Target, the transcriptional regulator BlaI from Actinomycetes: MTARKTTSRASRRTAARQTRPLPGLGELEAAIMDVVWRTDDAVRVRDVLDELEPLRKPAYTTVMTVMDNLYRKGWLSRELDGRAYSYQATRDRIQAATDALRELLADSGDPAAALLHFARSATTAESRALTRGLKERGRRR

Starting nanobody (VHH), numbered sequentially rather than by an antibody scheme: QVQLVESGGGLVQAEGSLRLSCLVSGDIFDYYMMGWYRQAPGKQREFVARISSDGSTRYADSVRGRFTISKDNSKKTLYLQMGSLQPEDTAVYYCRLRQQDGYWGQGTQVTVSS

Predicted structure:
């Protein structure tokens, strides 16, 4: 089973890190957003409830309340479809992570210094991503 | 103030092609998920295509294989390349940002004659 040896303990830890809640989301909120981000179309509360982990499945009304709060916080948009709302994410996970990053920079007291310090210590992968992103802006501001 | 300006609609023969554009003013381009919707006369507005921040795309079944959504970050523009157009594609096409309140552009008319 040589192919399975590449799924070592380090690989499993990396995969688990990909599921951590974004800043600003509680545990249930993050679980709900993960369901919404996996789903290609708008979802109703029942659809989300059916996708949540069975051993820790909350009541329907709890999921409904949390989804309504996520709407009020700008994580979801919604439309009335018959007698119930259908919800969809306003941003994908990367867009939401970018917003959280901007808030951290704003809260740092010196965003320019924080960015400079980050850039000086950036990994090769981070440097390539930054360079590509800046090139795609197309011009100086 | 966010403004979405659609363009590129018009009259085209069946099997023809059009490219729609949506210029996004303001500093929110690619901050929210973006997509195209359409509304034919007497029908509900329906989903056409969506593009995610990583460039992955989603299409309604009725247009898959014929339409291509794309974006140009430097021009702050969302595109819809429409090919193999049929009379049932006749509609007003809308660009949308998926904000909490959901803002729509004015739309651009596409008319496909048989």
């Amino acid at each position: 089973m040589t192919a399975r040896k590449t799924t070592s303990r380090a690989s499993r830890r990396t995969a688990a890190r990909q599921t951590r809640p974004l800043p600003g989301l509680g545990e249930l909120e993050a679980a709900i957003m993960d369901v919404v981000w996996r789903t290609d179309d708008a979802v109703r509360v029942r659809d989300v409830l059916d996708e949540l982990e069975p051993l820790r499945k909350p009541a329907y009304t709890t999921v409904m309340t949390v989804m309504d709060n996520l709407y009020r916080k700008g994580w979801l948009s919604r439309e009335l479809d018959g007698r119930a709302y259908s919800y969809q994410a306003t941003r994908d996970r990367i867009q939401a992570a970018t917003d959280a990053l901007r808030e951290l920079l704003a809260d740092s007291g010196d965003p320019a210094a924080a960015l400079l310090h980050f850039a000086r210590s950036a990994t090769t992968a981070e440097s390539r991503a930054l360079t590509r992103g800046l090139k795609e802006r197309g011009r100086r501001r | 103030q966010v403004q979405l300006v659609e363009s590129g609609g018009g009259l085209v023969q069946a099997e023809g092609s059009l490219r729609l554009s949506c210029l996004v003013s303001g500093d929110i381009f690619d901050y929210y998920m973006m997509g195209w919707y359409r509304q034919a006369p007497g029908k509900q507005r329906e989903f056409v295509a969506r593009i995610s921040s990583d460039g992955s795309t989603r299409y309604a079944d009725s247009v898959r294989g014929r339409f291509t959504i794309s974006k140009d970050n430097s021009k702050k523009t969302l595109y819809l390349q429409m090919g193999s157009l049929q009379p049932e594609d006749t509609a007003v096409y809308y660009c949308r940002l998926r904000q909490q309140d959901g803002y729509w552009g004015q739309g651009t008319q596409v008319t496909v004659s048989s």

The site on BlaI spanned strands around Glu79 and Gln88, a loop running from Thr90 to Asp92, the loop residue Asp40 and nearby helices. The nanobody's CDR1 and CDR2 met the Thr90 loop, with Arg58 forming a salt bridge to target Asp40. CDR3 lay along the strands, where Arg96 paired with target Glu79. Every structure and effect described here was computed, and none was measured.

The starting nanobody served as the first reference. Mutation p.Gly102Ser in CDR3 ranked far lower. Gly102 had made no steady contact with BlaI, and the serine design could not be placed reliably on the target, so the contacts did not explain the drop.

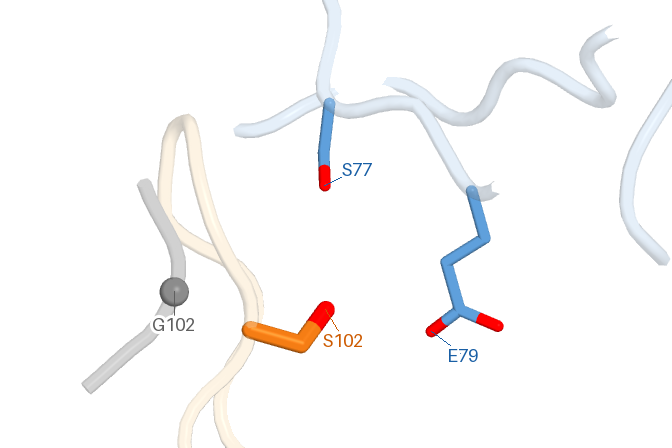
Mutation p.Gly102Ser near target Ser77 and Glu79, with the old side chain gray, the new one orange and target residues blue. Dashes in these pictures mark polar contacts in a single prediction; the text counts only contacts that most of the models share.

Together, p.Met33Lys, p.Ser53Ile and p.Arg98Ser were predicted to be severely damaging, and no dependable complex emerged. Met33 had packed against target Arg91 and Asp92, Ser53 had hydrogen-bonded to Asp92, and Arg98 had bonded to Gln88 and the Ala89 backbone. Disturbing all three CDRs at once may have removed too much support.

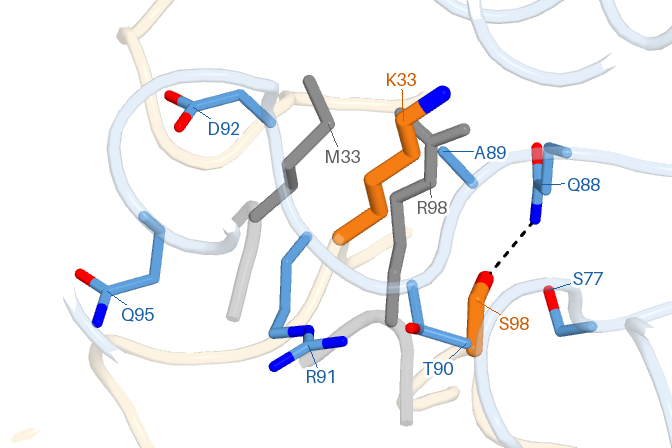
Mutations p.Met33Lys and p.Arg98Ser beside target Gln88 to Asp92.

A design with p.Tyr31Phe, p.Tyr32Ser and p.Arg98Lys scored far below the reference, its placement uncertain. These substitutions removed the hydroxyl with which Tyr31 had bonded to target Arg91 and Asp99, and the ring that Tyr32 had laid against Thr90 and Arg91. Lysine kept the charge of Arg98 but offered fewer hydrogen-bond donors.

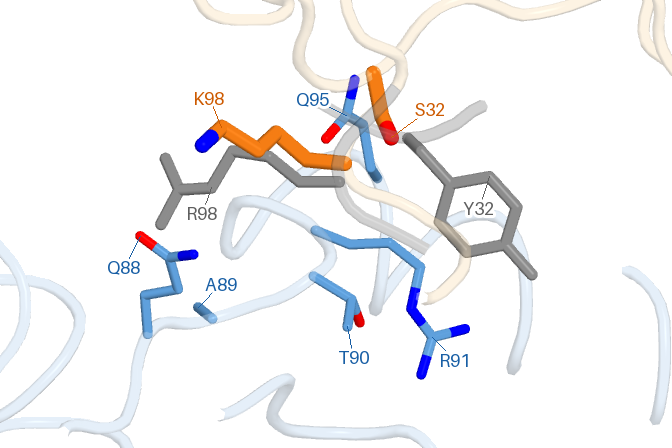
Mutations p.Arg98Lys and p.Tyr32Ser, overlaid on the reference pose, near target Gln88 to Arg91.

For p.Met33Thr, p.Arg50Gly and p.Arg98Tyr, the predicted effect was strongly negative, again without a credible complex. Arg50 in CDR2 had only grazed target Asp40 and Asp41. Losing its charge near these acids could have mattered, as could shortening Met33 or giving up the hydrogen bonds of Arg98.

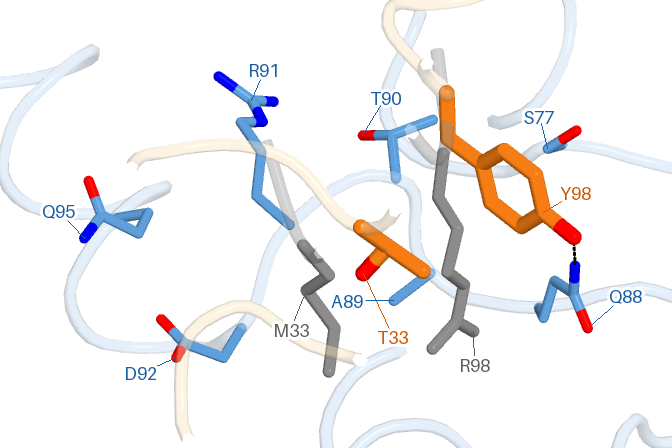
Mutations p.Arg98Tyr and p.Met33Thr along target Gln88 to Asp92.

The combination of p.Asp27Phe, p.Tyr31Ser and p.Ser52Gly ranked lower. Position 27 made no steady contact in either form, and position 52 still only brushed target Asp92. Ser31 rested against Gln95 in place of the tyrosine's bonds to Arg91 and Asp99. Despite some gains elsewhere, binder Gln100 lost target Tyr71 and binder Asp54 approached Asp92, a probably unfavorable pairing of like charges.

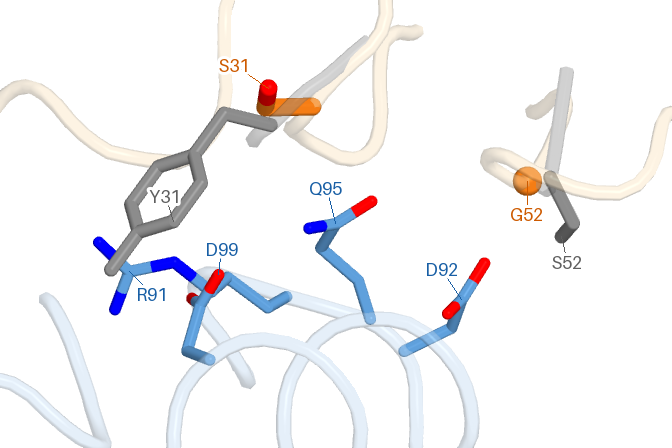
Mutations p.Tyr31Ser and p.Ser52Gly with target Arg91, Asp92, Gln95 and Asp99.

Mutations p.Asp30Ile, p.Tyr32His and p.Gln100Lys were predicted to diminish binding sharply, leaving the binding mode unresolved. Asp30 had hardly reached target Gln95, whereas Gln100 had packed on Tyr71 and bonded to its backbone. Disrupting that contact or the packing of Tyr32 was a plausible cause.

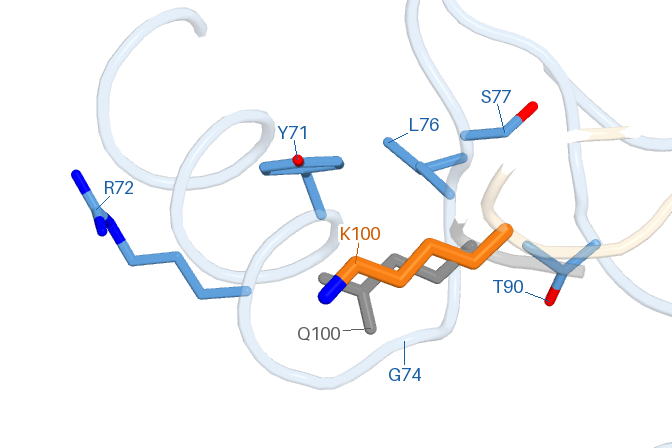
Mutation p.Gln100Lys near target Tyr71, Gly74 and Thr90.

With p.Tyr31Leu, p.Ser53Glu and p.Asp54Tyr, the design scored below the reference. All three new residues contacted target Gln95, and Tyr54 also packed on Ile94. However, the Tyr31 hydrogen bonds were gone, and Glu53 put a negative charge beside target Asp92, where serine had bonded. Those costs may have outweighed the added contacts.

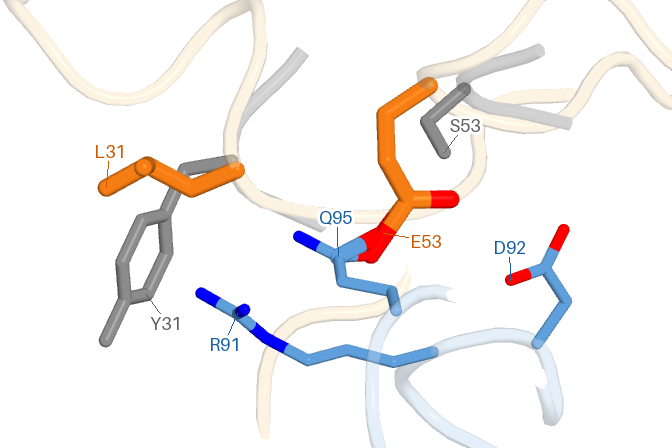
Mutations p.Ser53Glu and p.Tyr31Leu near target Arg91, Asp92 and Gln95, with the old binder overlaid on the new pose.

Combining p.Tyr31Asp, p.Tyr32Thr and p.Asp101Glu had a large negative predicted effect and gave no trustworthy pose. Asp101 had been only marginally in contact with target Tyr71, so the loss of both CDR1 rings from the Arg91 surface seemed the likelier cause.

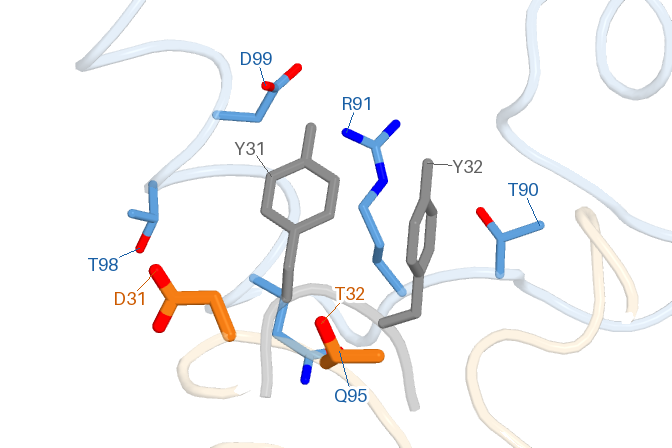
Mutations p.Tyr31Asp and p.Tyr32Thr, overlaid on the reference pose, near target Thr90, Arg91 and Asp99.

Mutations p.Ser53Gly, p.Gln99Ser and p.Gln100Pro were predicted to be advantageous, and this design became the reference. Gly53 gave up the bonds to target Asp92, but CDR3 engaged more closely. Binder Ser99 made a backbone hydrogen bond with Ser77, which glutamine had merely brushed. Pro100 packed against Tyr71, Gly74 and Thr90 and bonded backbone to backbone with Arg78. Its rigid ring may have steadied the loop against the strand, although no design tested it alone.

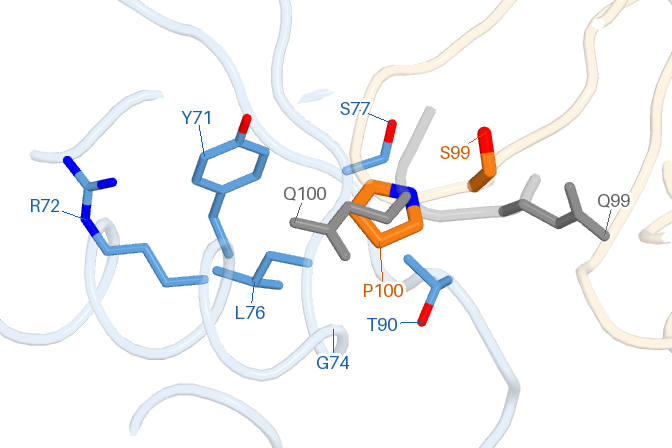
Mutations p.Gln100Pro and p.Gln99Ser among target Tyr71, Gly74, Ser77 and Thr90.

Adding p.Tyr31Asn, p.Tyr32Arg and p.Gly53Ser produced a design that ranked far lower and could not be positioned with confidence. Serine at 53 had been compatible with the starting pose, which pointed tentatively to CDR1. There, Asn31 lacked the reach of tyrosine, and Arg32 replaced a ring on target Thr90 with a positive charge near Arg91.

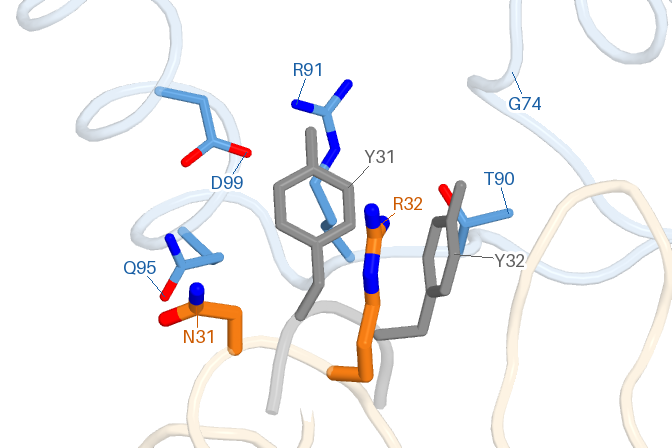
Mutations p.Tyr31Asn and p.Tyr32Arg near target Thr90, Arg91 and Asp99.

On the current reference, p.Gly102Ser was predicted to boost binding, and it was carried forward. Glycine had only skimmed target Ser77, while serine hydrogen-bonded to both Ser77 and Glu79. Binder Asp101 also gained packing on Tyr71, though some contacts elsewhere lapsed, including the bond from Tyr31 to target Asp99. The same mutation had been damaging in the starting nanobody, so the altered CDR3 had probably brought the hydroxyl within reach of partners. A mutation's value could depend on its neighbors.

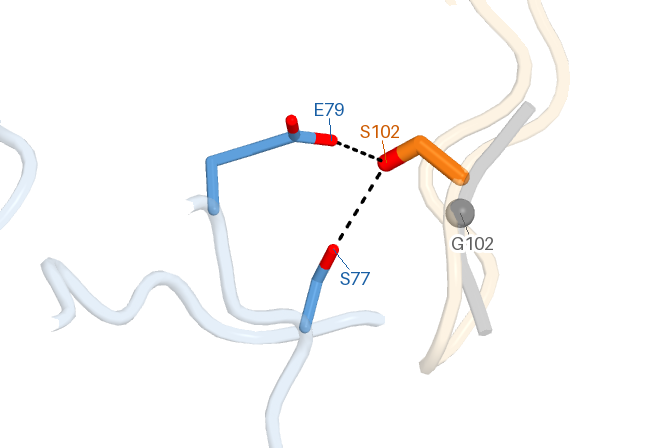
Mutation p.Gly102Ser beside target Ser77 and Glu79.

The set p.Ser52Leu, p.Gly53Leu and p.Pro100Ala scored far below the reference, with no convincing complex. Leucine could not supply the side-chain hydrogen bond from Ser52 to target Asp92, and two larger residues may have crowded CDR2. Alanine also removed the proline ring from the patch at target Tyr71.

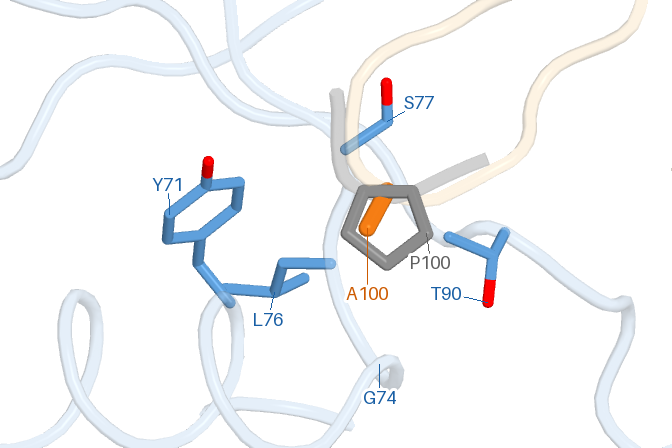
Mutation p.Pro100Ala near target Tyr71, Gly74 and Thr90.

For p.Tyr31Gln, p.Met33Ile and p.Asp54Ser, the predicted effect was positive, and all three entered the reference. By then Tyr31 held target Gln95 through a backbone hydrogen bond, which glutamine preserved. Ile33 kept the backbone bond to Thr90 and packed on Thr90 and Arg91. Ser54 replaced a like-charge encounter with target Asp92 by a hydrogen bond and also packed on Ile94. Relief of repulsion was a reasonable explanation, but its share was not isolated.

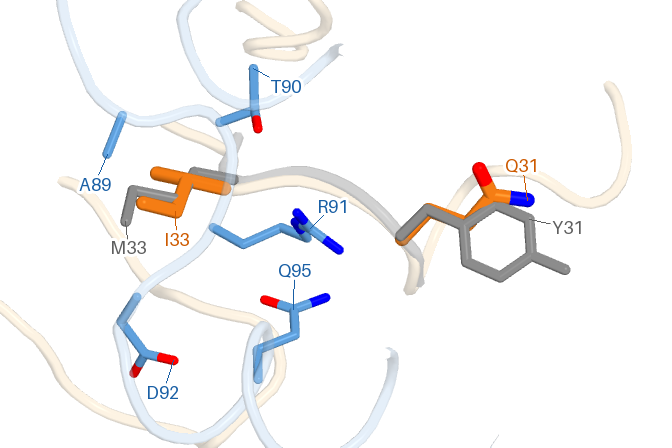
Mutations p.Met33Ile and p.Tyr31Gln near target Thr90, Arg91 and Gln95.

Mutations p.Asp30Gly, p.Gly53Arg and p.Pro100Val were predicted to be highly damaging, and no reliable arrangement was found. Asp30 and Gly53 had both made backbone hydrogen bonds with target Gln95. Added flexibility at 30 or bulk at 53 could have disturbed these, while valine lacked proline's constraint on CDR3.

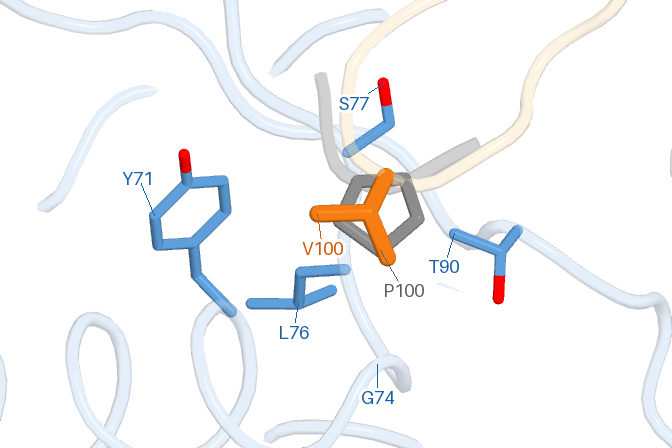
Mutation p.Pro100Val near target Tyr71, Gly74, Ser77 and Thr90.

A design carrying p.Tyr32Leu, p.Ser52Arg and p.Ser99Thr ranked lower. Leu32 still packed on target Thr90 and added Arg91, and Thr99 kept the backbone bond to Ser77. Arg52 traded its predecessor's hydrogen bond to Asp92 for a salt bridge with Asp40. Yet binder residues 30, 31 and 53 all lost their backbone bonds to Gln95, suggesting that the loops had shifted at a net cost.

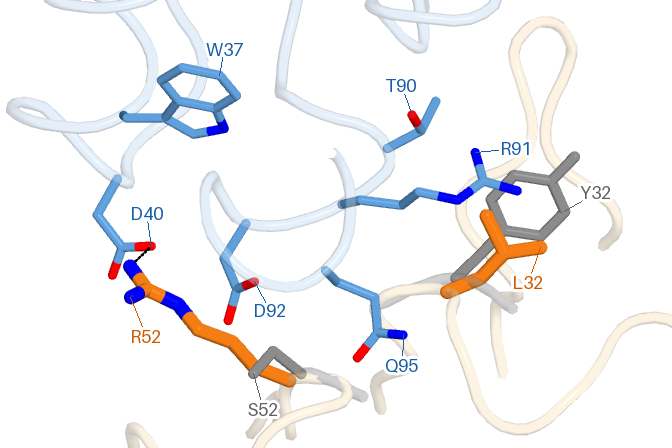
Mutations p.Ser52Arg and p.Tyr32Leu near target Asp40, Thr90, Asp92 and Gln95.

The best design therefore carried p.Tyr31Gln, p.Met33Ile, p.Ser53Gly, p.Asp54Ser, p.Gln99Ser, p.Gln100Pro and p.Gly102Ser. It ranked far higher than the start and had a confidently predicted interface.

Its sequence was: QVQLVESGGGLVQAEGSLRLSCLVSGDIFDQYIMGWYRQAPGKQREFVARISGSGSTRYADSVRGRFTISKDNSKKTLYLQMGSLQPEDTAVYYCRLRSPDSYWGQGTQVTVSS

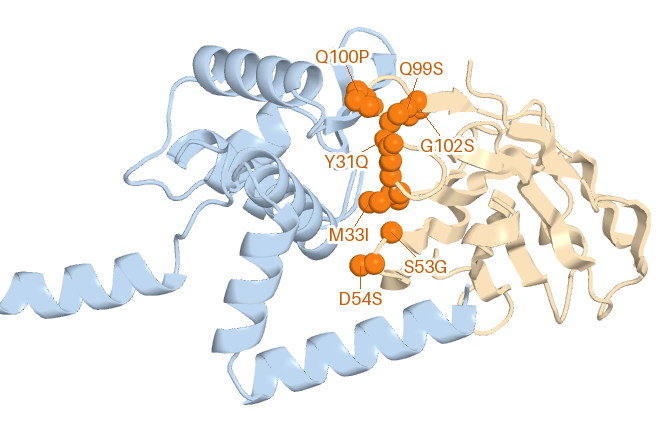
The final complex, with the target pale blue, the binder pale orange and side chains that differ from the start as orange spheres.

Overall, the predictions favored a CDR3 fitted against the target's strands: Arg96 pairing with Glu79, Arg98 reaching Gln88 and Ala89, and Pro100 packing among Tyr71, Gly74 and Thr90. With Ser99 and Pro100 in place, they favored a small hydroxyl at 102 for target Ser77 and Glu79. In CDR1, they preferred Tyr32 and a hydrophobic Ile33 against the Thr90 loop. In CDR2, they favored serines at 52 and 54 for target Asp92, glycine at 53 next to Gln95, and arginines at 50 and 58 for Asp40. They argued against acidic side chains facing Asp92, bulk at 52 or 53, and replacing Tyr32, Arg98 or Pro100, although each of these warnings came from mutations tested in combination.